Target, a Bacteroidota nucleotidyltransferase substrate binding protein of the TIGR01987 family: MKRKEEKIDQLNEALKLGQVHCDRMNFAFGKIKHFFPLSRDKYLSVSSEDMSFFDQLIFRFSKLQDSMGHKLFPSVLEFLEEDVRGVSFIDILGKLEELNYLKDKNVWLQLRETRNIVTHEYPFVTDQVIDGLNLLFEHCQVLTDVFYHMKMKAEEKYLTL

Starting binder, a nanobody (VHH) of 116 residues: QLQLVESGGGLVQAGGSLRLSCTASGSFLGVGWFRQGPGKEREFVAYIRRGVILIYYADSVKGRFTISRDNAKNTLYLQMNSLKSEDTAVYYCAADQEDNELLNVWGKGTRVTVSS

Modelled complex:
Amino acid sequence: MKRKEEKIDQLNEALKLGQVHCDRMNFAFGKIKHFFPLSRDKYLSVSSEDMSFFDQLIFRFSKLQDSMGHKLFPSVLEFLEEDVRGVSFIDILGKLEELNYLKDKNVWLQLRETRNIVTHEYPFVTDQVIDGLNLLFEHCQVLTDVFYHMKMKAEEKYLTL
Amino acid sequence: QLQLVESGGGLVQAGGSLRLSCTASGSFLGVGWFRQGPGKEREFVAYIRRGVILIYYADSVKGRFTISRDNAKNTLYLQMNSLKSEDTAVYYCAADQEDNELLNVWGKGTRVTVSS
Repeated sequence: MKRKEEKIDQLNEALKLGQVHCDRMNFAFGKIKHFFPLSRDKYLSVSSEDMSFFDQLIFRFSKLQDSMGHKLFPSVLEFLEEDVRGVSFIDILGKLEELNYLKDKNVWLQLRETRNIVTHEYPFVTDQVIDGLNLLFEHCQVLTDVFYHMKMKAEEKYLTL
Repeated sequence: QLQLVESGGGLVQAGGSLRLSCTASGSFLGVGWFRQGPGKEREFVAYIRRGVILIYYADSVKGRFTISRDNAKNTLYLQMNSLKSEDTAVYYCAADQEDNELLNVWGKGTRVTVSS
């Protein structure tokens, strides 16, 4: 069983990793936001340099979600003395929502769907990829809000211990 | 030693406005406002991180409060409009200094009282 210090270290590591992904996602967002809303013609006009920021946006949108689901969510529950052994992912989301660490688990599931739509065929130029990129762009702020809500809730709790 | 000093608190009637300031003595990565009302636990208000264009607010203050920063003065601001009695609290500035993902530096707070 993990000691309390080990749970805090695990939580801090998960928050640090999430922060790196979030920062780099939002940096890329700033570099390419002027292309949005994206059309086929706009996408085909993107330079190789700017395309690297599209790659970064998509990669970090995906990695932030992956690190949150695999590391941050379980780490928060363990920090709160909840047992996560054998608990399904859907039940983890439900518990985080019950504890108000996740405002709405259905928003989280929508963010996962947006990631899946884009990553299936990116970088090919299809209507599905263009529509998916426009949705992903809109969802960057939503994902940022989910991450910071959880981070700030965890830090509030830490300060009451 | 990073130090944070809040100012701008005071007594204000409901519906009024106040602007809080937080001046930092050194560098930081992220900084935000927290508050603690009478008999309540400390709660998050607003946060901004260096190098990002996005800002996060607590739902209870969205549309009424605005966080901003002046990098030249190393100062964080919280513009509070349409104040309600429930906004009565001691307001704290807090920062992520270097590689610490938890808010490790806190000011002493500034009191805001909203009267009806």

The site was a largely helical face of the target. Binder residues R49 and V52 to L54 met target residues Q19, D23, N26, G30, Q141 and T144. Binder F44, Y47 and Y56 gathered around target M152 and its neighbours, while binder D96, L102, L103 and W106 reached target N12, K151, E155, Y158 and L159. Numbering runs sequentially along each chain and follows no antibody scheme.

Every structure and outcome here was predicted by a model, and none came from an experiment. Each variant was compared with the template, meaning the best design up to that point.

Introducing R49Q into the binder greatly decreased its predicted affinity for the target. R49 had rested against target Q19 and formed a salt bridge with target D23, and with glutamine there the model could not place the binder reliably. Glutamine can hydrogen bond but is shorter and neutral, so losing the charge pair was a plausible cause.

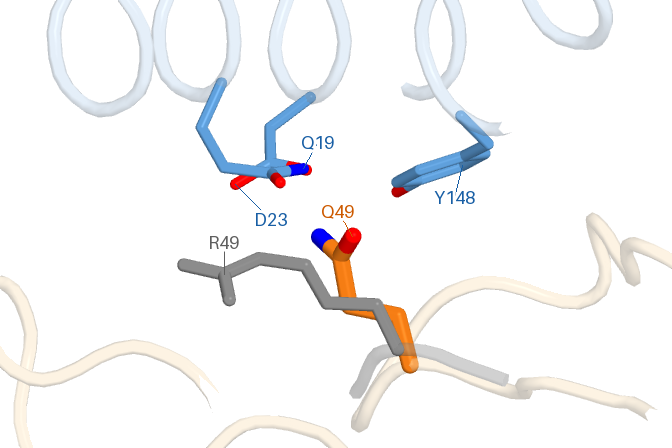
R49Q laid onto the template's pose, with the old side chain in gray, the new one in orange and target Q19, D23 and Y148 in blue. These views use one predicted model apiece and draw its polar contacts as dashes; the text follows the consensus of the predictions, so the two can differ.

From what the model said, Y47V likely diminished binding. The tyrosine had lain against target Y148 and M152, an aromatic ring and a flexible nonpolar chain that both suit a broad, flat partner. The variant gave no dependable structure of the complex, but valine was probably too short to cover that surface.

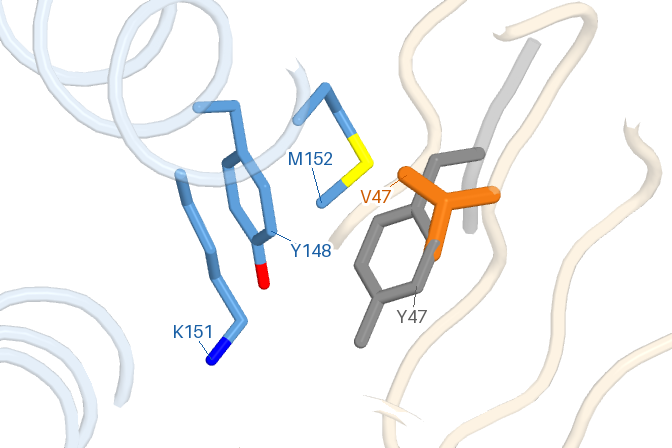
Y47V beside target Y148, K151 and M152.

Where Y56R was made, the binder's computed affinity fell steeply. Y56 had been seated among target D145, Y148, H149 and M152, with a hydrogen bond to H149. Arginine could in principle pair with D145, yet no convincing binding mode emerged, which suggested that a flexible, charged chain could not stand in for the ring.

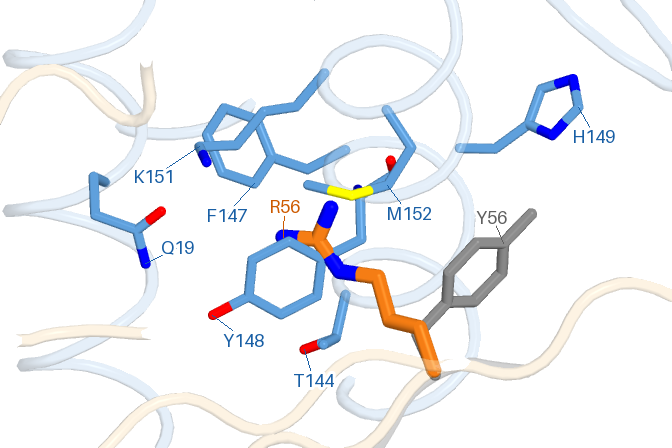
Y56R laid onto the template's pose, among target residues including Y148, H149, K151 and M152.

With Y56F swapped in, the nanobody ended up a much weaker binder in the prediction. Phenylalanine kept the ring that had met target Y148 and M152 and lacked only the hydroxyl, but even so the binder's placement became uncertain. This pointed to the hydroxyl, presumably through the hydrogen bond to target H149, as an important part of what tyrosine supplied.

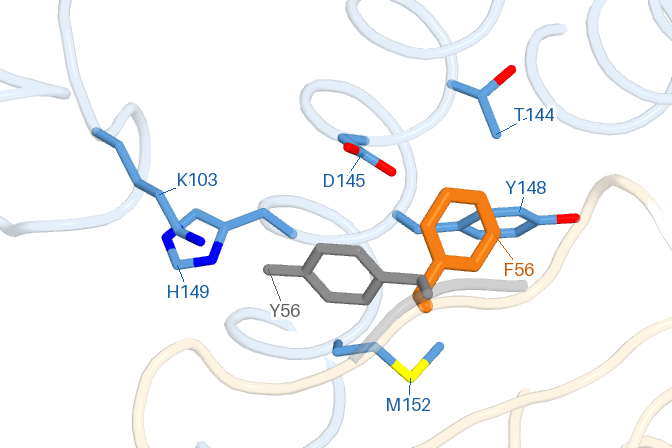
Y56F laid onto the template's pose, near target residues including D145, Y148, H149 and M152.

Next came V52K, which was predicted to hurt binding badly. The valine had sat against target D23 and N26, and the lysine variant could not be positioned with confidence. A nearby acid was evidently not enough to make a positive charge useful, perhaps because D23 was already paired with binder R49 or because the longer chain fitted poorly.

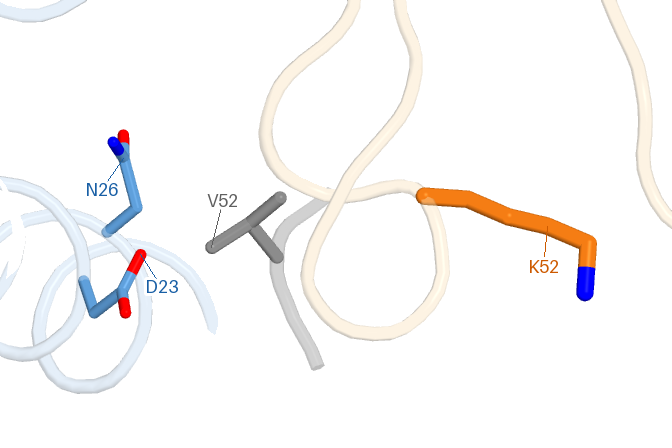
V52K laid onto the template's pose, next to target D23 and N26.

Once the I55T variant was considered, binding was expected to increase greatly relative to the template. The isoleucine had only grazed target Q141 and D145, and the threonine only grazed Q141. The larger changes lay elsewhere: binder F34 and R42 came against target L159, and the backbone of binder L102 gained a hydrogen bond to target N12, while binder L54 lost contact with target T144.

The contacts at position 55 did not explain a gain of this size. Threonine keeps isoleucine's branching next to the backbone while being smaller and more polar, and it may have let the binder settle a little differently. I55T was carried forward into the new template.

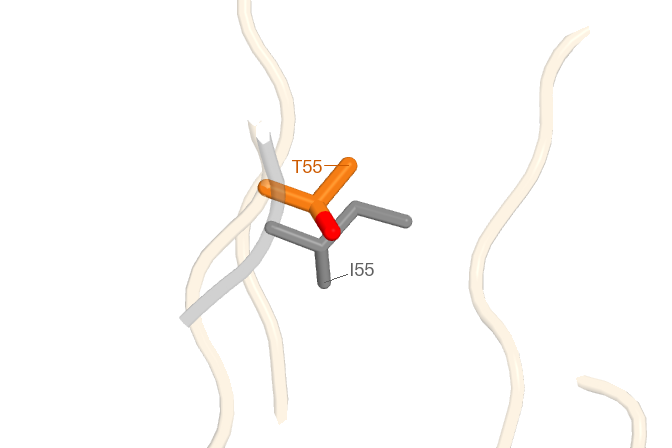
I55T, with no target residue close enough to be drawn.

Introducing R49N into this template sharply decreased its predicted affinity. Asparagine still reached target D23, but with a hydrogen bond in place of the salt bridge, and the contact with target Q19 disappeared. Binder V52 also parted from target D23 and N26, and binder I53 from target F29, although binder F44 gained a contact with target E156. As with glutamine, a neutral amide seemed a poor substitute for arginine's charge and reach.

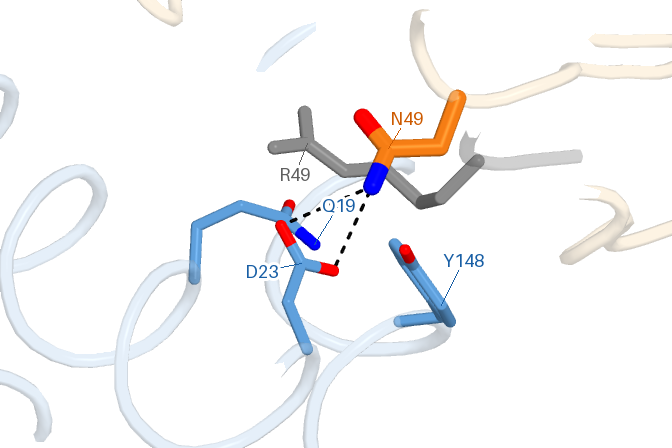
R49N with target Q19, D23 and Y148.

According to the model, R49Y likely diminished binding by a wide margin. Tyrosine offered bulk but no positive charge for target D23, and the complex was too uncertain to read contacts from. In the template R49 lay near target K151, a like charge, yet all three neutral replacements fared much worse. The pairing with D23 apparently outweighed any repulsion.

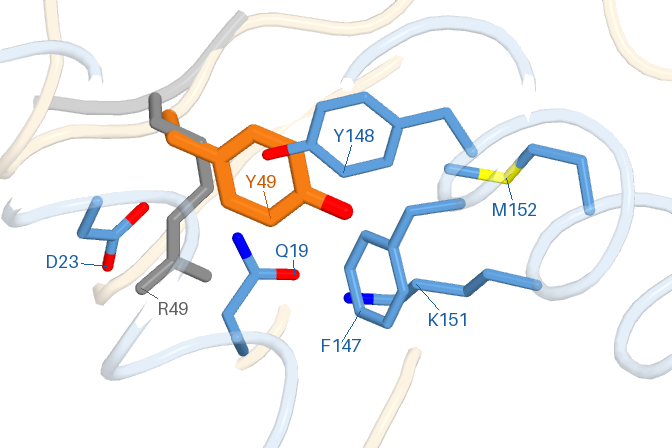
R49Y laid onto the template's pose, among target residues including Q19, D23, Y148 and K151.

Where Y56K was made, modelled affinity dropped far below the template's. The ring that had lain against target Y148 and M152 was gone, along with the hydroxyl available to target H149, and the model settled on no clear arrangement. Lysine thus echoed arginine: despite target D145, this spot did not appear to reward a positive chain.

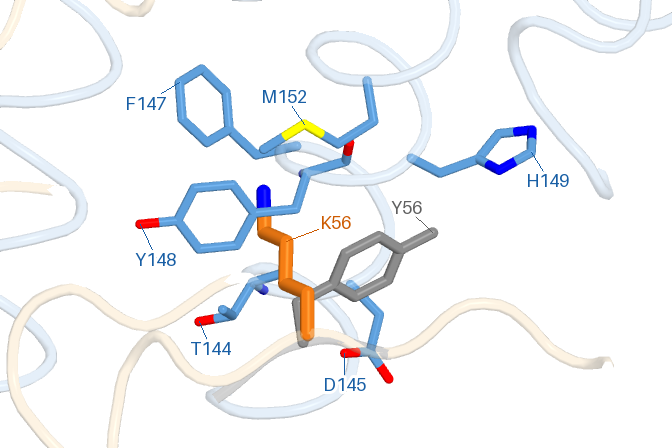
Y56K laid onto the template's pose, near target residues including D145, Y148, H149 and M152.

Swapping in Y56N left a much weaker predicted binder. Again there was no trustworthy placement to inspect. Asparagine can donate and accept hydrogen bonds, but its polar group sits much closer to the backbone than tyrosine's, so it probably could neither reach target H149 in the same way nor cover target Y148 and M152.

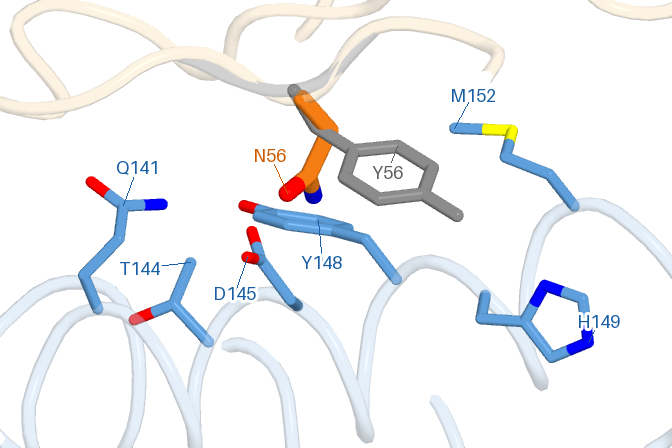
Y56N laid onto the template's pose, with target residues including Q141, D145, Y148 and H149.

The next replacement was Y56G, and it hurt predicted binding severely. Here the binder could still be placed, which showed what was missing. Glycine merely brushed target Y148, and the contacts with target D145, H149 and M152 were gone. Farther away, binder I53 left target F29 and binder L102 lost its backbone hydrogen bond to target N12, suggesting that removing this side chain loosened other parts of the interface too.

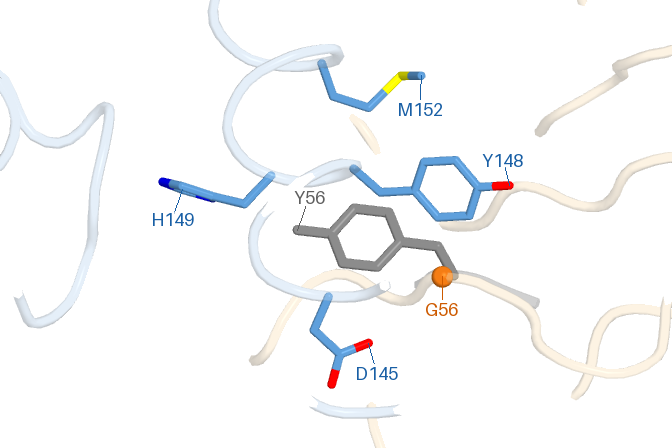
Y56G opposite target D145, Y148, H149 and M152.

For the L54F variant, binding was expected to increase relative to the template. Leucine had touched target N26, F29 and Q141, and phenylalanine kept these while extending to target T144. The larger ring probably filled this helical surface more fully, with F29 as an aromatic neighbour. The gain came even though binder I53 lost contact with target K33 and binder L102 lost its backbone hydrogen bond to target N12. The template became I55T + L54F.

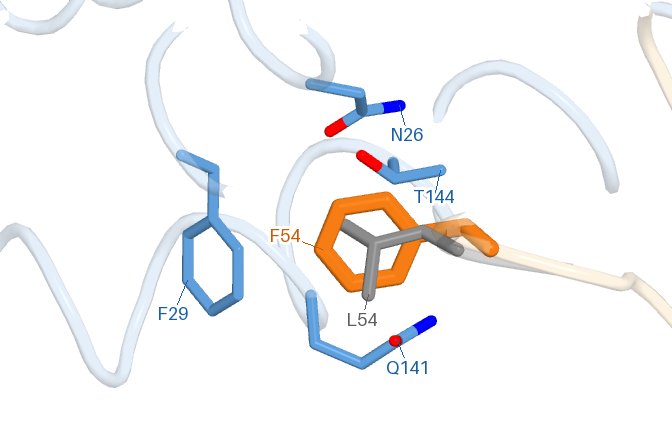
L54F among target N26, F29, Q141 and T144.

Introducing Y56W greatly decreased the binder's computed affinity. Tryptophan stayed against target Y148 but gave up target D145, H149 and M152, including the hydrogen bond to H149. The backbone hydrogen bond from binder L102 to target N12 returned without making up the difference. Together with Y56F, this implied that an aromatic ring alone was insufficient, and that the site suited tyrosine's particular shape and hydroxyl position.

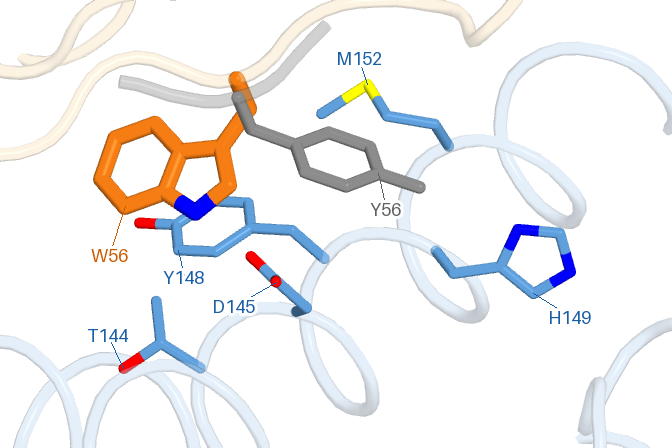
Y56W beside target T144, D145, Y148, H149 and M152.

From the model's account, L103G likely enhanced binding. Leucine had leaned on target E155 and made a backbone hydrogen bond to it, and glycine kept only the hydrogen bond. Nearby, binder L102 gained target L11, while binder E101 came to rest against target N12, losing its backbone hydrogen bond to that residue and its contact with target L15. Binder R49 added close contact with target D23, and binder F34 left target L159.

The leucine side chain therefore seemed dispensable. Glycine may have let the loop adjust, or spared the acidic E155 a greasy neighbour, though the contacts could not separate these explanations. The template became I55T + L54F + L103G.

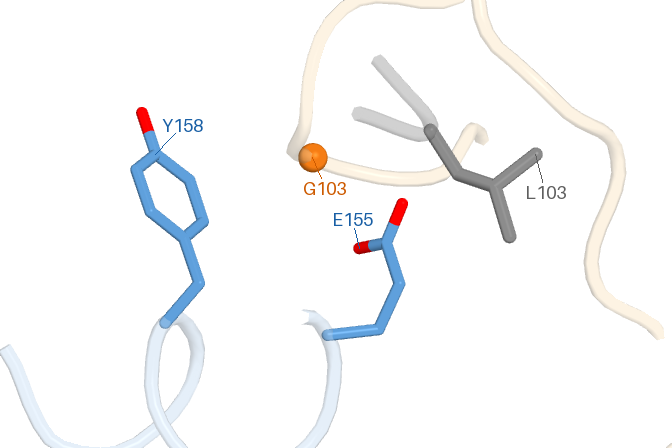
L103G next to target E155 and Y158.

Where L102V was made, predicted affinity fell sharply. Leucine had nestled in a mostly nonpolar patch formed by target L11, L15, F79, A154, E155 and Y158. Valine retained only A154 and Y158, plus the backbone hydrogen bond to target N12. Elsewhere, binder F54 lost target C140 and binder Y56 lost its hydrogen bond to target H149. Valine is also hydrophobic, so its shorter reach was the likely problem.

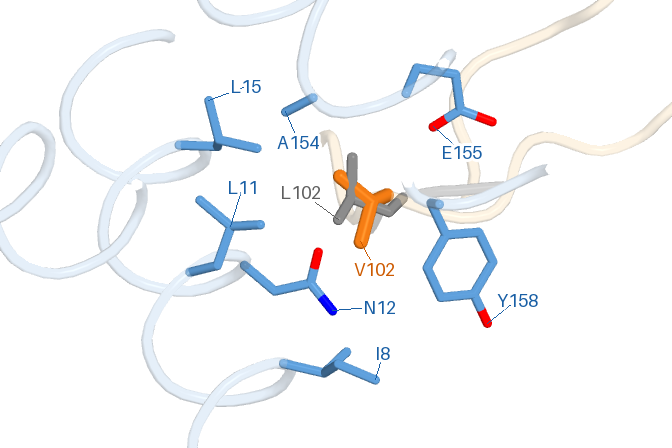
L102V among target residues including L11, N12, L15, A154 and Y158.

With Y47V swapped into the current template, the nanobody ended up a far weaker binder in the model. By this stage Y47 made a hydrogen bond to target K151 as well as lying against target Y148 and M152. Valine has neither ring nor hydroxyl, and once more the binder could not be placed reliably. The improvements elsewhere had not made this tyrosine expendable.

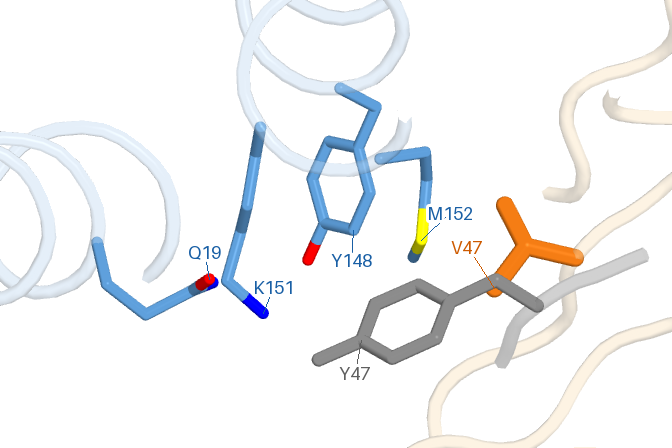
Y47V with target Q19, Y148, K151 and M152.

The best design overall was I55T + L54F + L103G, which had a confidently modelled interface and was predicted to bind far better than the starting nanobody: QLQLVESGGGLVQAGGSLRLSCTASGSFLGVGWFRQGPGKEREFVAYIRRGVIFTYYADSVKGRFTISRDNAKNTLYLQMNSLKSEDTAVYYCAADQEDNELGNVWGKGTRVTVSS

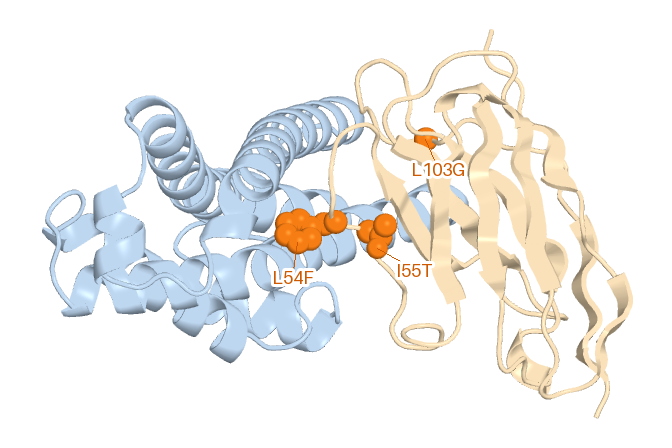
The whole final complex, with the target in pale blue, the binder in pale orange and the replacements L54F, I55T and L103G marked by orange spheres.

The predictions favored a binder with tyrosines at 47 and 56, both covering target Y148 and M152 and hydrogen bonding to target K151 and H149 respectively. They also favored arginine at 49 to pair with target D23, and leucine at 102 to reach the nonpolar patch around target L11, L15 and F79. Gains came from a larger aromatic side chain at 54, against target F29 and T144, and from smaller residues at two other positions: threonine at 55, which hardly met the target, and glycine at 103, where the backbone made the hydrogen bond to target E155. The predictions argued against neutral replacements at 49, lysine at 52, shortening 47 or 102 to valine, and exchanging Y56, even for another aromatic residue.